Designing a minibinder against a Myxococcia DUF3568 family protein

The binder covers a set of strands and adjoining loops on a DUF3568 family protein from Myxococcia, where aromatic and aliphatic side chains lie among glutamates and arginines. All structures and binding effects here are computed rather than measured, and may be mistaken.

Target: MSRPNRPTCAAAPALLVAALGALAPSRAAADAEATFTYEHDIVWSTAVRLLRVDLGYEIAEQDRENGYLLFVIRENGREYRGAVEFVRGSGERGLPVVELRVRVTGQPRSTEETILRRLRTKLRDDYGLPPRPPAAPPPPPEQPPAPETSPPAGAAG

Starting binder, 89 residues: MRFRRRRFDDRRARRARRAFRIFFFLFSSDDGPGGFDPRAARRLRRALARVGDDEEFLRVLRRFMEEHFPEDWLDDPPGAELRALLARA

The two are predicted to dock like this:
């Protein structure tokens, strides 16, 4: 029902966060999120290839049924752990919608956003623009069954 | 009634298990907050292996999270989701 304590004081915090929160793990807003209107299997397989092949990350665990990937980034002798969550939705008019959430601990938010941006580019490059909903149902017209109305008259020339 | 309650519990436990696996993976790095250590991880695994039902599972997870991550639940989306799921345990 109502959401937990999200006080409406949001107007002020933006300035304070800029001053203080650069180091701490960002709030709930730190996760990068994106929505993709491609089939789930396409988004899943493209994400796996992006992480493992294009970015060179180690995939630590894959659970397609429960919709998450766990991965590791190794840089400068350190490990940073990341996760991608896939949440299926139903878009308008039955189009598939997949919402992704990316979290990488110990890295700046731009790392998460870069992963999502690269995924969007790769999907577009490999599969084109996302599908659009159909414009309108076709009219069901019928065929006027009877119609011999006029035609044959023959044009005399 | 009983059918409806059973479904809700199973679903909540399943979602909590998913959220915990993601959260635990993210927080089990060497730099993890709260001094998370291998002894705590082993104790949790042993406790979870003895669990016989979903409600006991949720209680074990809740205890573990409160003991080891009392403040970080609020700063991490998987943790916030997990906290909400466990609040009913």
């Amino acid at each position: 029902m109502s959401r937990p304590n999200r006080p409406t004081c949001a107007a002020a915090p933006a300035l304070l966060v800029a001053a203080l929160g650069a180091l701490a793990p960002s709030r709930a807003a730190a996760d990068a999120e994106a929505t993709f209107t491609y089939e789930h299997d396409i988004v899943w397989s493209t994400a796996v290839r992006l992480l493992r092949v294009d970015l060179g990350y180690e995939i630590a665990e894959q659970d397609r049924e429960n919709g998450y990937l766990l991965f590791v980034i190794r840089e400068n002798g350190r490990e940073y752990r990341g996760a991608v969550e896939f949440v299926r939705g139903s878009g308008e008019r039955g189009l598939p919608v997949v919402e992704l959430r990316v979290r990488v601990t110990g890295q700046p938010r731009s790392t998460e956003e870069t992963i999502l941006r690269r995924l969007r580019t790769k999907l577009r490059d490999d599969y084109g623009l996302p599908p659009r909903p159909p414009a309108a149902p076709p009219p069901p017209p019928e065929q006027p069954p009877a119609p011999e109305t006029s035609p044959p008259a023959g044009a005399a020339g | 009634m009983r059918f409806r309650r059973r479904r809700f519990d199973d679903r909540r436990a399943r979602r909590a298990r998913r959220a915990f696996r993601i959260f635990f993976f993210l927080f089990s790095s060497d730099d993890g907050p709260g001094g998370f250590d291998p002894r705590a991880a082993r104790r949790l695994r042993r406790a979870l292996a003895r669990v016989g039902d979903d409600e006991e599972f949720l209680r074990v997870l809740r205890r573990f999270m409160e003991e080891h991550f009392p403040e970080d639940w609020l700063d991490d989306p998987p943790g916030a989701e997990l906290r909400a799921l466990l609040a009913r345990a």

The binder's first helix makes most of the starting contacts, through Arg18, Arg21, Ile22, Phe25 and Leu26. Below, changed residues always belong to the binder, and the partners they touch belong to the target.

The first candidate changes Leu26 to Thr and Pro78 to Ile. Leu26 rests against target Arg81, Gly82, Ala83, Arg103 and Thr105, while Pro78, in helix 5, has no stable partner. The pair is predicted to enhance affinity and becomes the current lead. Both new residues contact Arg103 in a shifted pose, and Thr26 hydrogen bonds to it. Arginine offers a polar tip and a nonpolar stem, so either change could help.

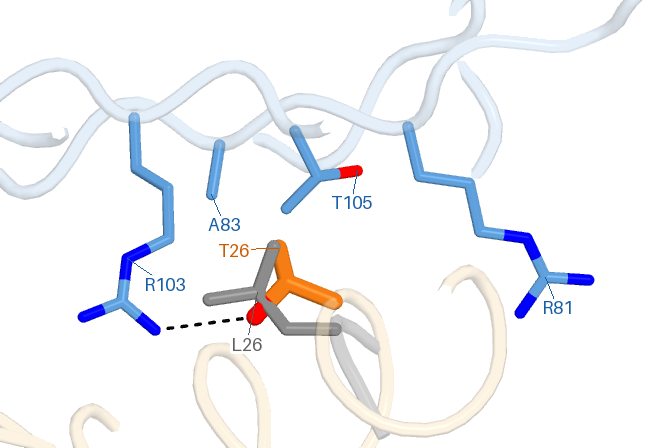
Leu26 to Thr near target Arg81, Ala83, Arg103 and Thr105, with the old side chain gray, the new one orange and target residues blue. Here and below, any dashes link polar atoms that lie close in one sampled model; the description keeps to bonds found in a majority of the models.

Next come Arg21 to Ile and Pro77 to Leu. Arg21 forms a salt bridge with target Glu61 and leans on Tyr68, while Pro77, in helix 5, grazes Arg103. The prediction against the current lead is far worse. No reliable pose emerges, so blaming the lost charge is only an inference.

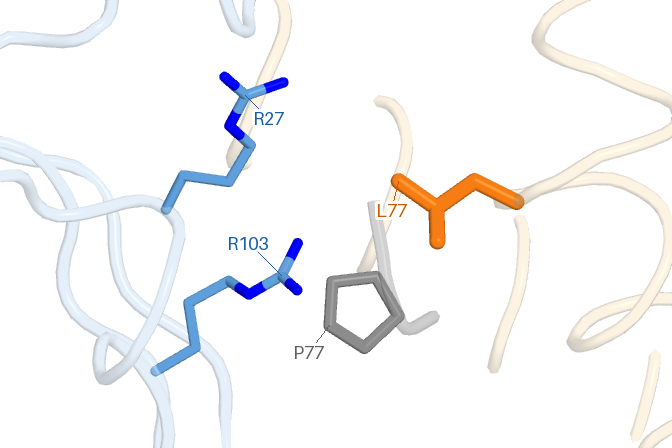
Pro77 to Leu, overlaid on the earlier pose, with target Arg27 and Arg103.

Arg21 to Gly changes the same Glu61 partner, alongside Phe27 to Tyr at a loop position without lasting contacts. This candidate performs worse than the current lead in the model. Tyr27 reaches the target's first four residues, but Gly21 only brushes Tyr68 and Leu70. Glycine gives up the salt bridge and may loosen the helix.

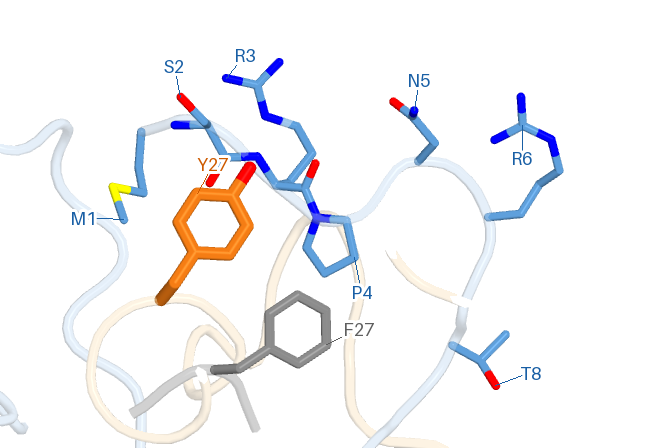
Phe27 to Tyr with target Met1, Ser2, Arg3 and Pro4.

Arg7 to Lys and Phe27 to Trp are both loop changes. Arg7 skims target Glu65, and Phe27 has no regular partner. The pair is predicted to lower affinity. The pose shifts and neither new residue holds a contact, leaving the cause unclear.

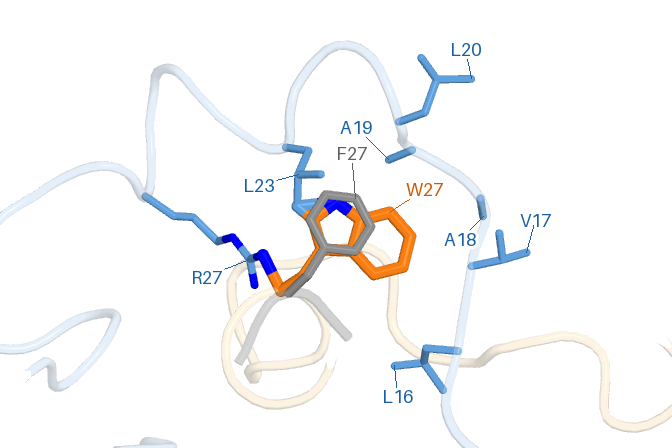
Phe27 to Trp with target Leu16, Leu20, Leu23 and Arg27.

Asp30 to Tyr alters a loop residue that grazes target Thr105, and Asp72 to Pro a helix 4 residue off the interface. The computed comparison with the current lead comes out worse. Tyr30 still only grazes Thr105. Proline might disturb its helix, but the contacts offer no explanation.

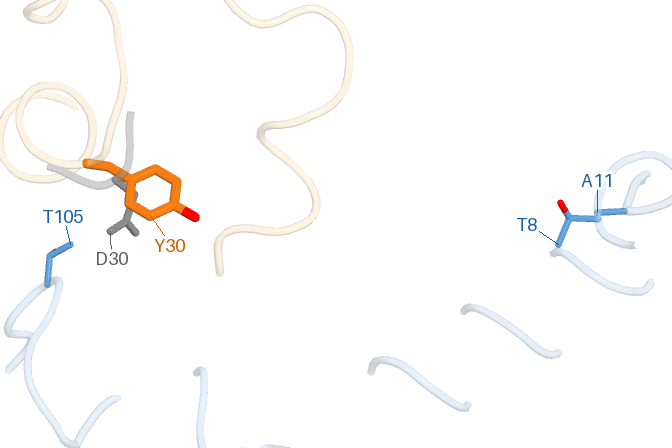
Asp30 to Tyr with target Thr8, Ala11 and Thr105.

The next candidate combines Arg18 to Trp with Phe36 to Leu. Arg18 forms a salt bridge with target Glu85, hydrogen bonds to the Asn66 backbone and lies against Gly67 and Tyr68. Phe36 is an unengaged loop residue. Modelled binding is far worse than the current lead's. Trp18 touches Asn66, Tyr68 and Glu85 but makes neither polar interaction, suggesting that bulk cannot replace them.

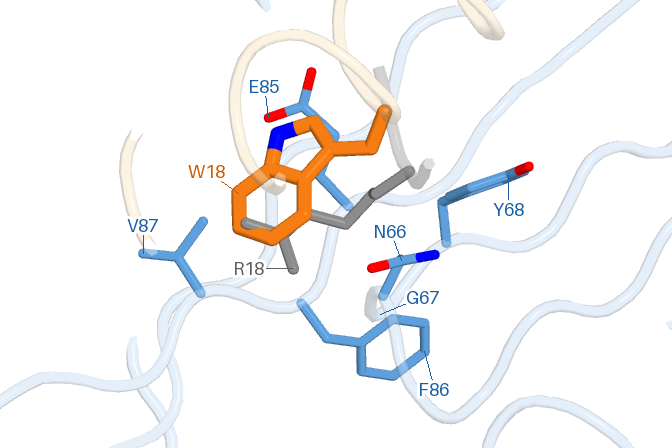
Arg18 to Trp with target Asn66, Gly67, Tyr68 and Glu85.

Phe8 to Tyr changes a loop residue that brushes target Glu65 and Asn66, while Arg21 to Leu replaces the partner of Glu61 and Tyr68. The prediction classes this as affinity-lowering. Tyr8 has no stable contact, and Leu21 keeps Tyr68 without the salt bridge. Nonpolar contact alone seems insufficient here.

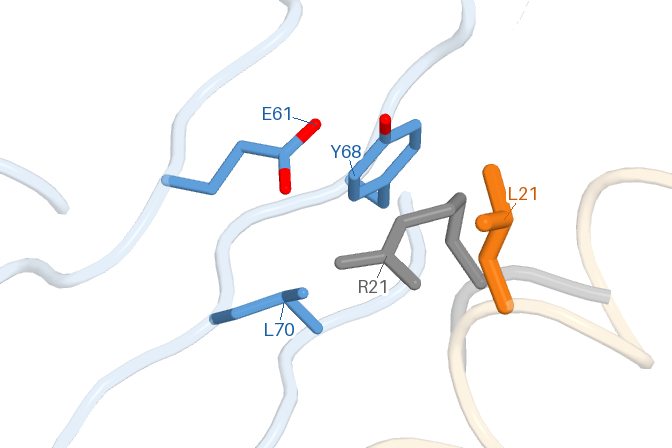
Arg21 to Leu with target Glu61, Tyr68 and Leu70.

Asp72 to Leu comes with Ile78 to Arg. Asp72 is off the interface, and Ile78 rests on target Arg103. Relative to the current lead, the computed result is worse. Arg78 keeps that contact and adds a backbone hydrogen bond, but binder Asp76 loses its salt bridge to Arg103. Another positive charge may be unwelcome there.

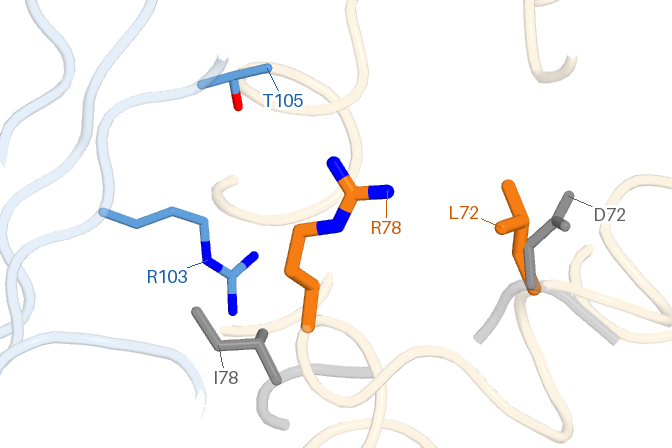
Ile78 to Arg and Asp72 to Leu with target Arg103 and Thr105.

Arg14 to His is paired with Ala40 to Gly. Arg14, in helix 1, lightly touches target Glu65 and Asn66, while Ala40, in helix 2, has no partner. The candidate is predicted to perform far worse than the current lead. His14 gains a hydrogen bond to Asn66, so the contacts do not explain the drop. Lost positive charge or a helix weakened by glycine could contribute.

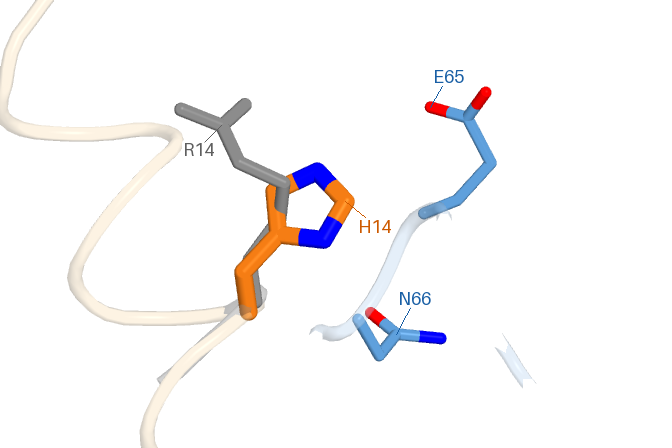
Arg14 to His with target Glu65 and Asn66.

Asp30 to Phe and Phe69 to Asp both fall in loops, where only Asp30 reaches the target, faintly, at Thr105. Expected affinity falls. Phe30 now sits against Thr105, so the cost may lie elsewhere, perhaps in removing an aromatic side chain from the binder's own fold.

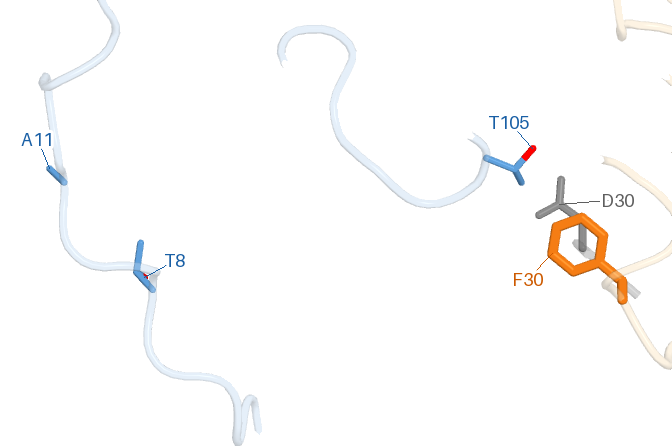
Asp30 to Phe with target Thr8, Ala11 and Thr105.

Gly35 to Arg, in a loop, and Asp72 to Ala change two residues without steady partners. The prediction reads worse than the current lead. Neither new residue engages the target, but the pose shifts and binder Ser28 loses its hydrogen bond to target Arg81, suggesting an indirect effect.

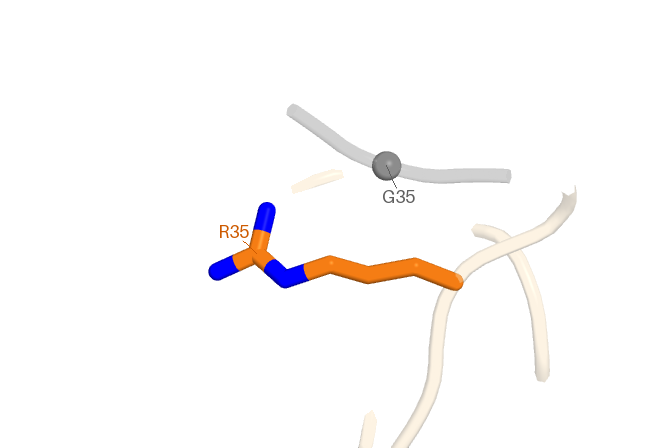
Gly35 to Arg, with no target residue close enough to draw.

Phe27 to His and Asp30 to Thr revisit the unengaged loop position and the one grazing target Thr105. Modelled performance is on par with the current lead, which stays. The pose is different, with His27 skimming Arg103 and Thr30 free of lasting contacts. Neither original side chain appears essential.

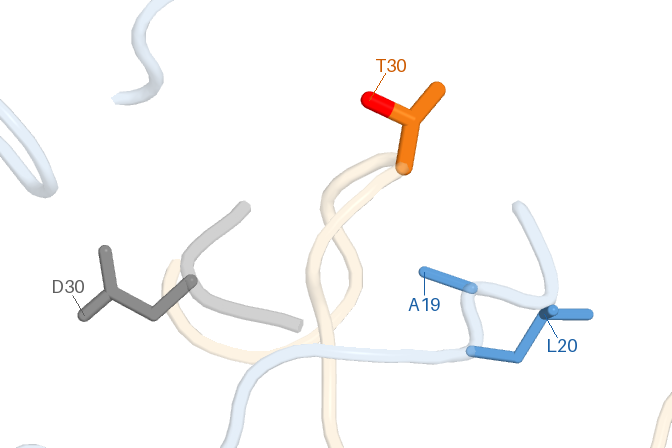
Asp30 to Thr with target Ala19 and Leu20.

Arg21 to Glu reverses the charge facing target Glu61. With it comes Glu81 to Met in helix 5, where the glutamate pairs with target Arg101 but lies near the like-charged Glu85. The candidate is predicted to weaken binding. Glu21 keeps Tyr68 but puts acid beside acid, and Met81 makes no stable contact. Two lost salt bridges probably outweigh any relief near Glu85.

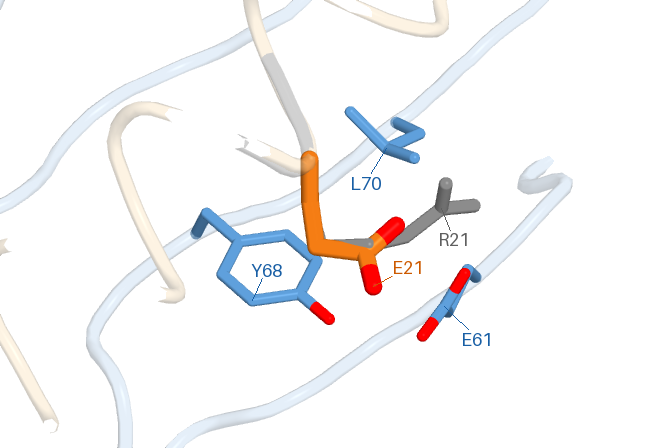
Arg21 to Glu with target Glu61, Tyr68 and Leu70.

Arg18 to Met changes the partner of target Asn66 and Glu85, and Asp75 to Ser an unengaged helix 4 residue. Against the current lead, the computed verdict is worse. Ser75 just reaches target Arg27. Met18 lies on Tyr68 and Glu85 without the salt bridge or backbone hydrogen bond, which is the likely cost.

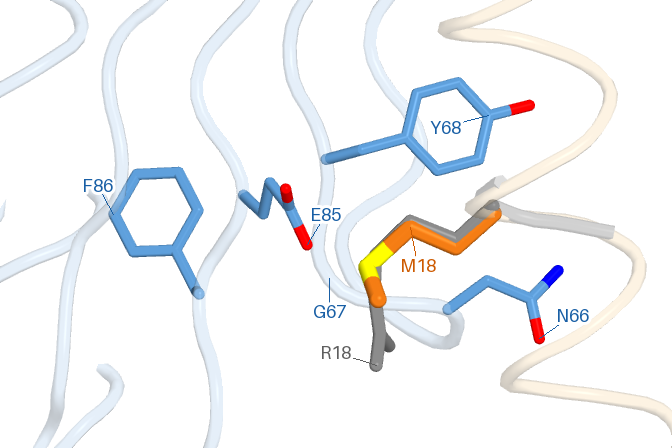
Arg18 to Met with target Asn66, Tyr68 and Glu85.

Arg7 to Lys returns with Arg18 to Ser, at the positions that graze target Glu65 and bridge to Glu85, respectively. This candidate does worse than the current lead in the model. Lys7 has no steady partner and Ser18 keeps only Tyr68, probably being too short to span Asn66 and Glu85.

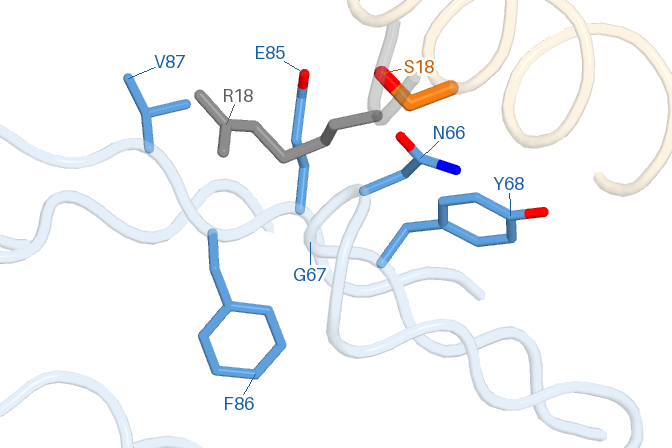
Arg18 to Ser with target Asn66, Tyr68 and Glu85.

Arg11 to Lys, at an unengaged helix 1 position, accompanies Arg21 to Gly, opposite target Glu61 and Tyr68. Predicted affinity drops. Lys11 stays unengaged, Gly21 merely brushes Leu70, and binder Ser28 loses its bond to target Arg81. With so mild a companion change, losing Arg21 is the likelier cause.

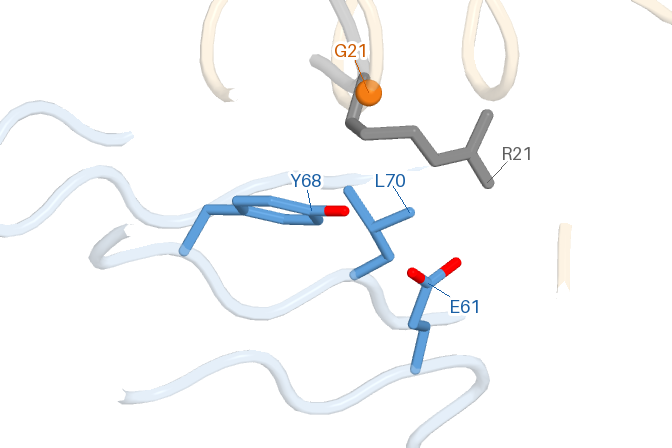
Arg21 to Gly with target Glu61, Tyr68 and Leu70.

Arg17 to His comes with Glu55 to Arg. Arg17, in helix 1, forms a salt bridge with target Asp63 and touches Asn66, while Glu55, in helix 3, is off the interface. The computed comparison comes out better, and both changes enter the current lead. His17 keeps Asn66 and trades the salt bridge for a hydrogen bond to Tyr68. Binder Thr26 gains target Gly82, while binder Ser28 and Ser29 release Arg81. The compact ring may fit better, though Arg55 could also help through overall charge.

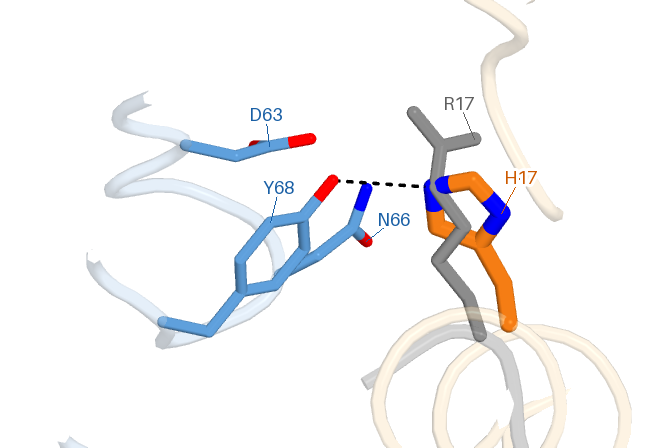
Arg17 to His with target Asp63, Asn66 and Tyr68.

His17 to Arg and Ile78 to Leu then change the partner of target Asn66 and Tyr68 and a partner of Arg103. The candidate is predicted to perform worse than the current lead. Leu78 still rests on Arg103, but Arg17 only skims Asp63 and Asn66. This suggests that the Tyr68 hydrogen bond matters, without isolating it.

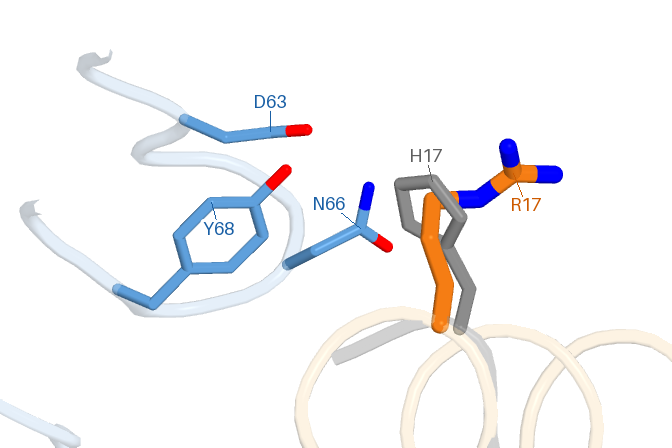
His17 to Arg with target Asp63, Asn66 and Tyr68.

The best design overall carries Leu26 to Thr, Pro78 to Ile, Arg17 to His and Glu55 to Arg. It is predicted to bind far better than the start, with a confidently modelled interface.

Final binder: MRFRRRRFDDRRARRAHRAFRIFFFTFSSDDGPGGFDPRAARRLRRALARVGDDREFLRVLRRFMEEHFPEDWLDDPIGAELRALLARA

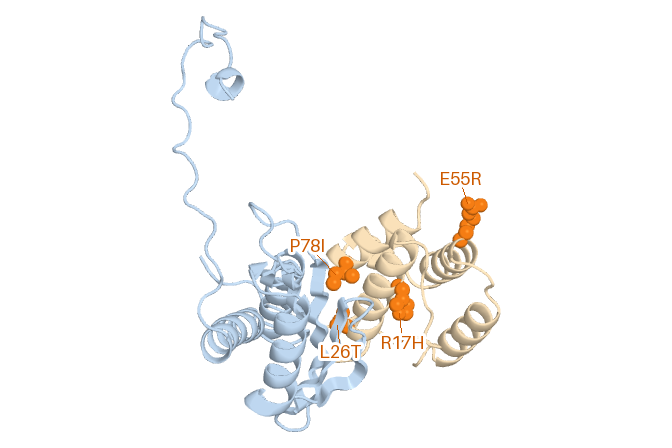
The final complex, with the target pale blue, the binder pale orange and side chains that differ from the start as orange spheres.

For this target, the predictions favor arginines at binder positions 18 and 21, pairing with target Glu85 and Glu61 while both lean on Tyr68. Binder Ile22 and Phe25 supply nonpolar contact, the former on Tyr68 and Ala83 and the latter on Ala60, Leu70, Phe71 and Arg81, although neither is varied. Histidine at 17 appears to suit Tyr68. Around target Arg103, the favored combination is a small hydrogen-bonding residue at 26, an acid at 76 and a branched nonpolar residue at 78.

The predictions disfavor candidates that put neutral or acidic residues at 21, neutral ones at 18, or arginine at 78. Those adding glycine or proline to helices, or larger aromatics at 27 or 30, also fare worse. Since the changes all come in pairs, the repeated patterns at 18 and 21 are the firmest guide.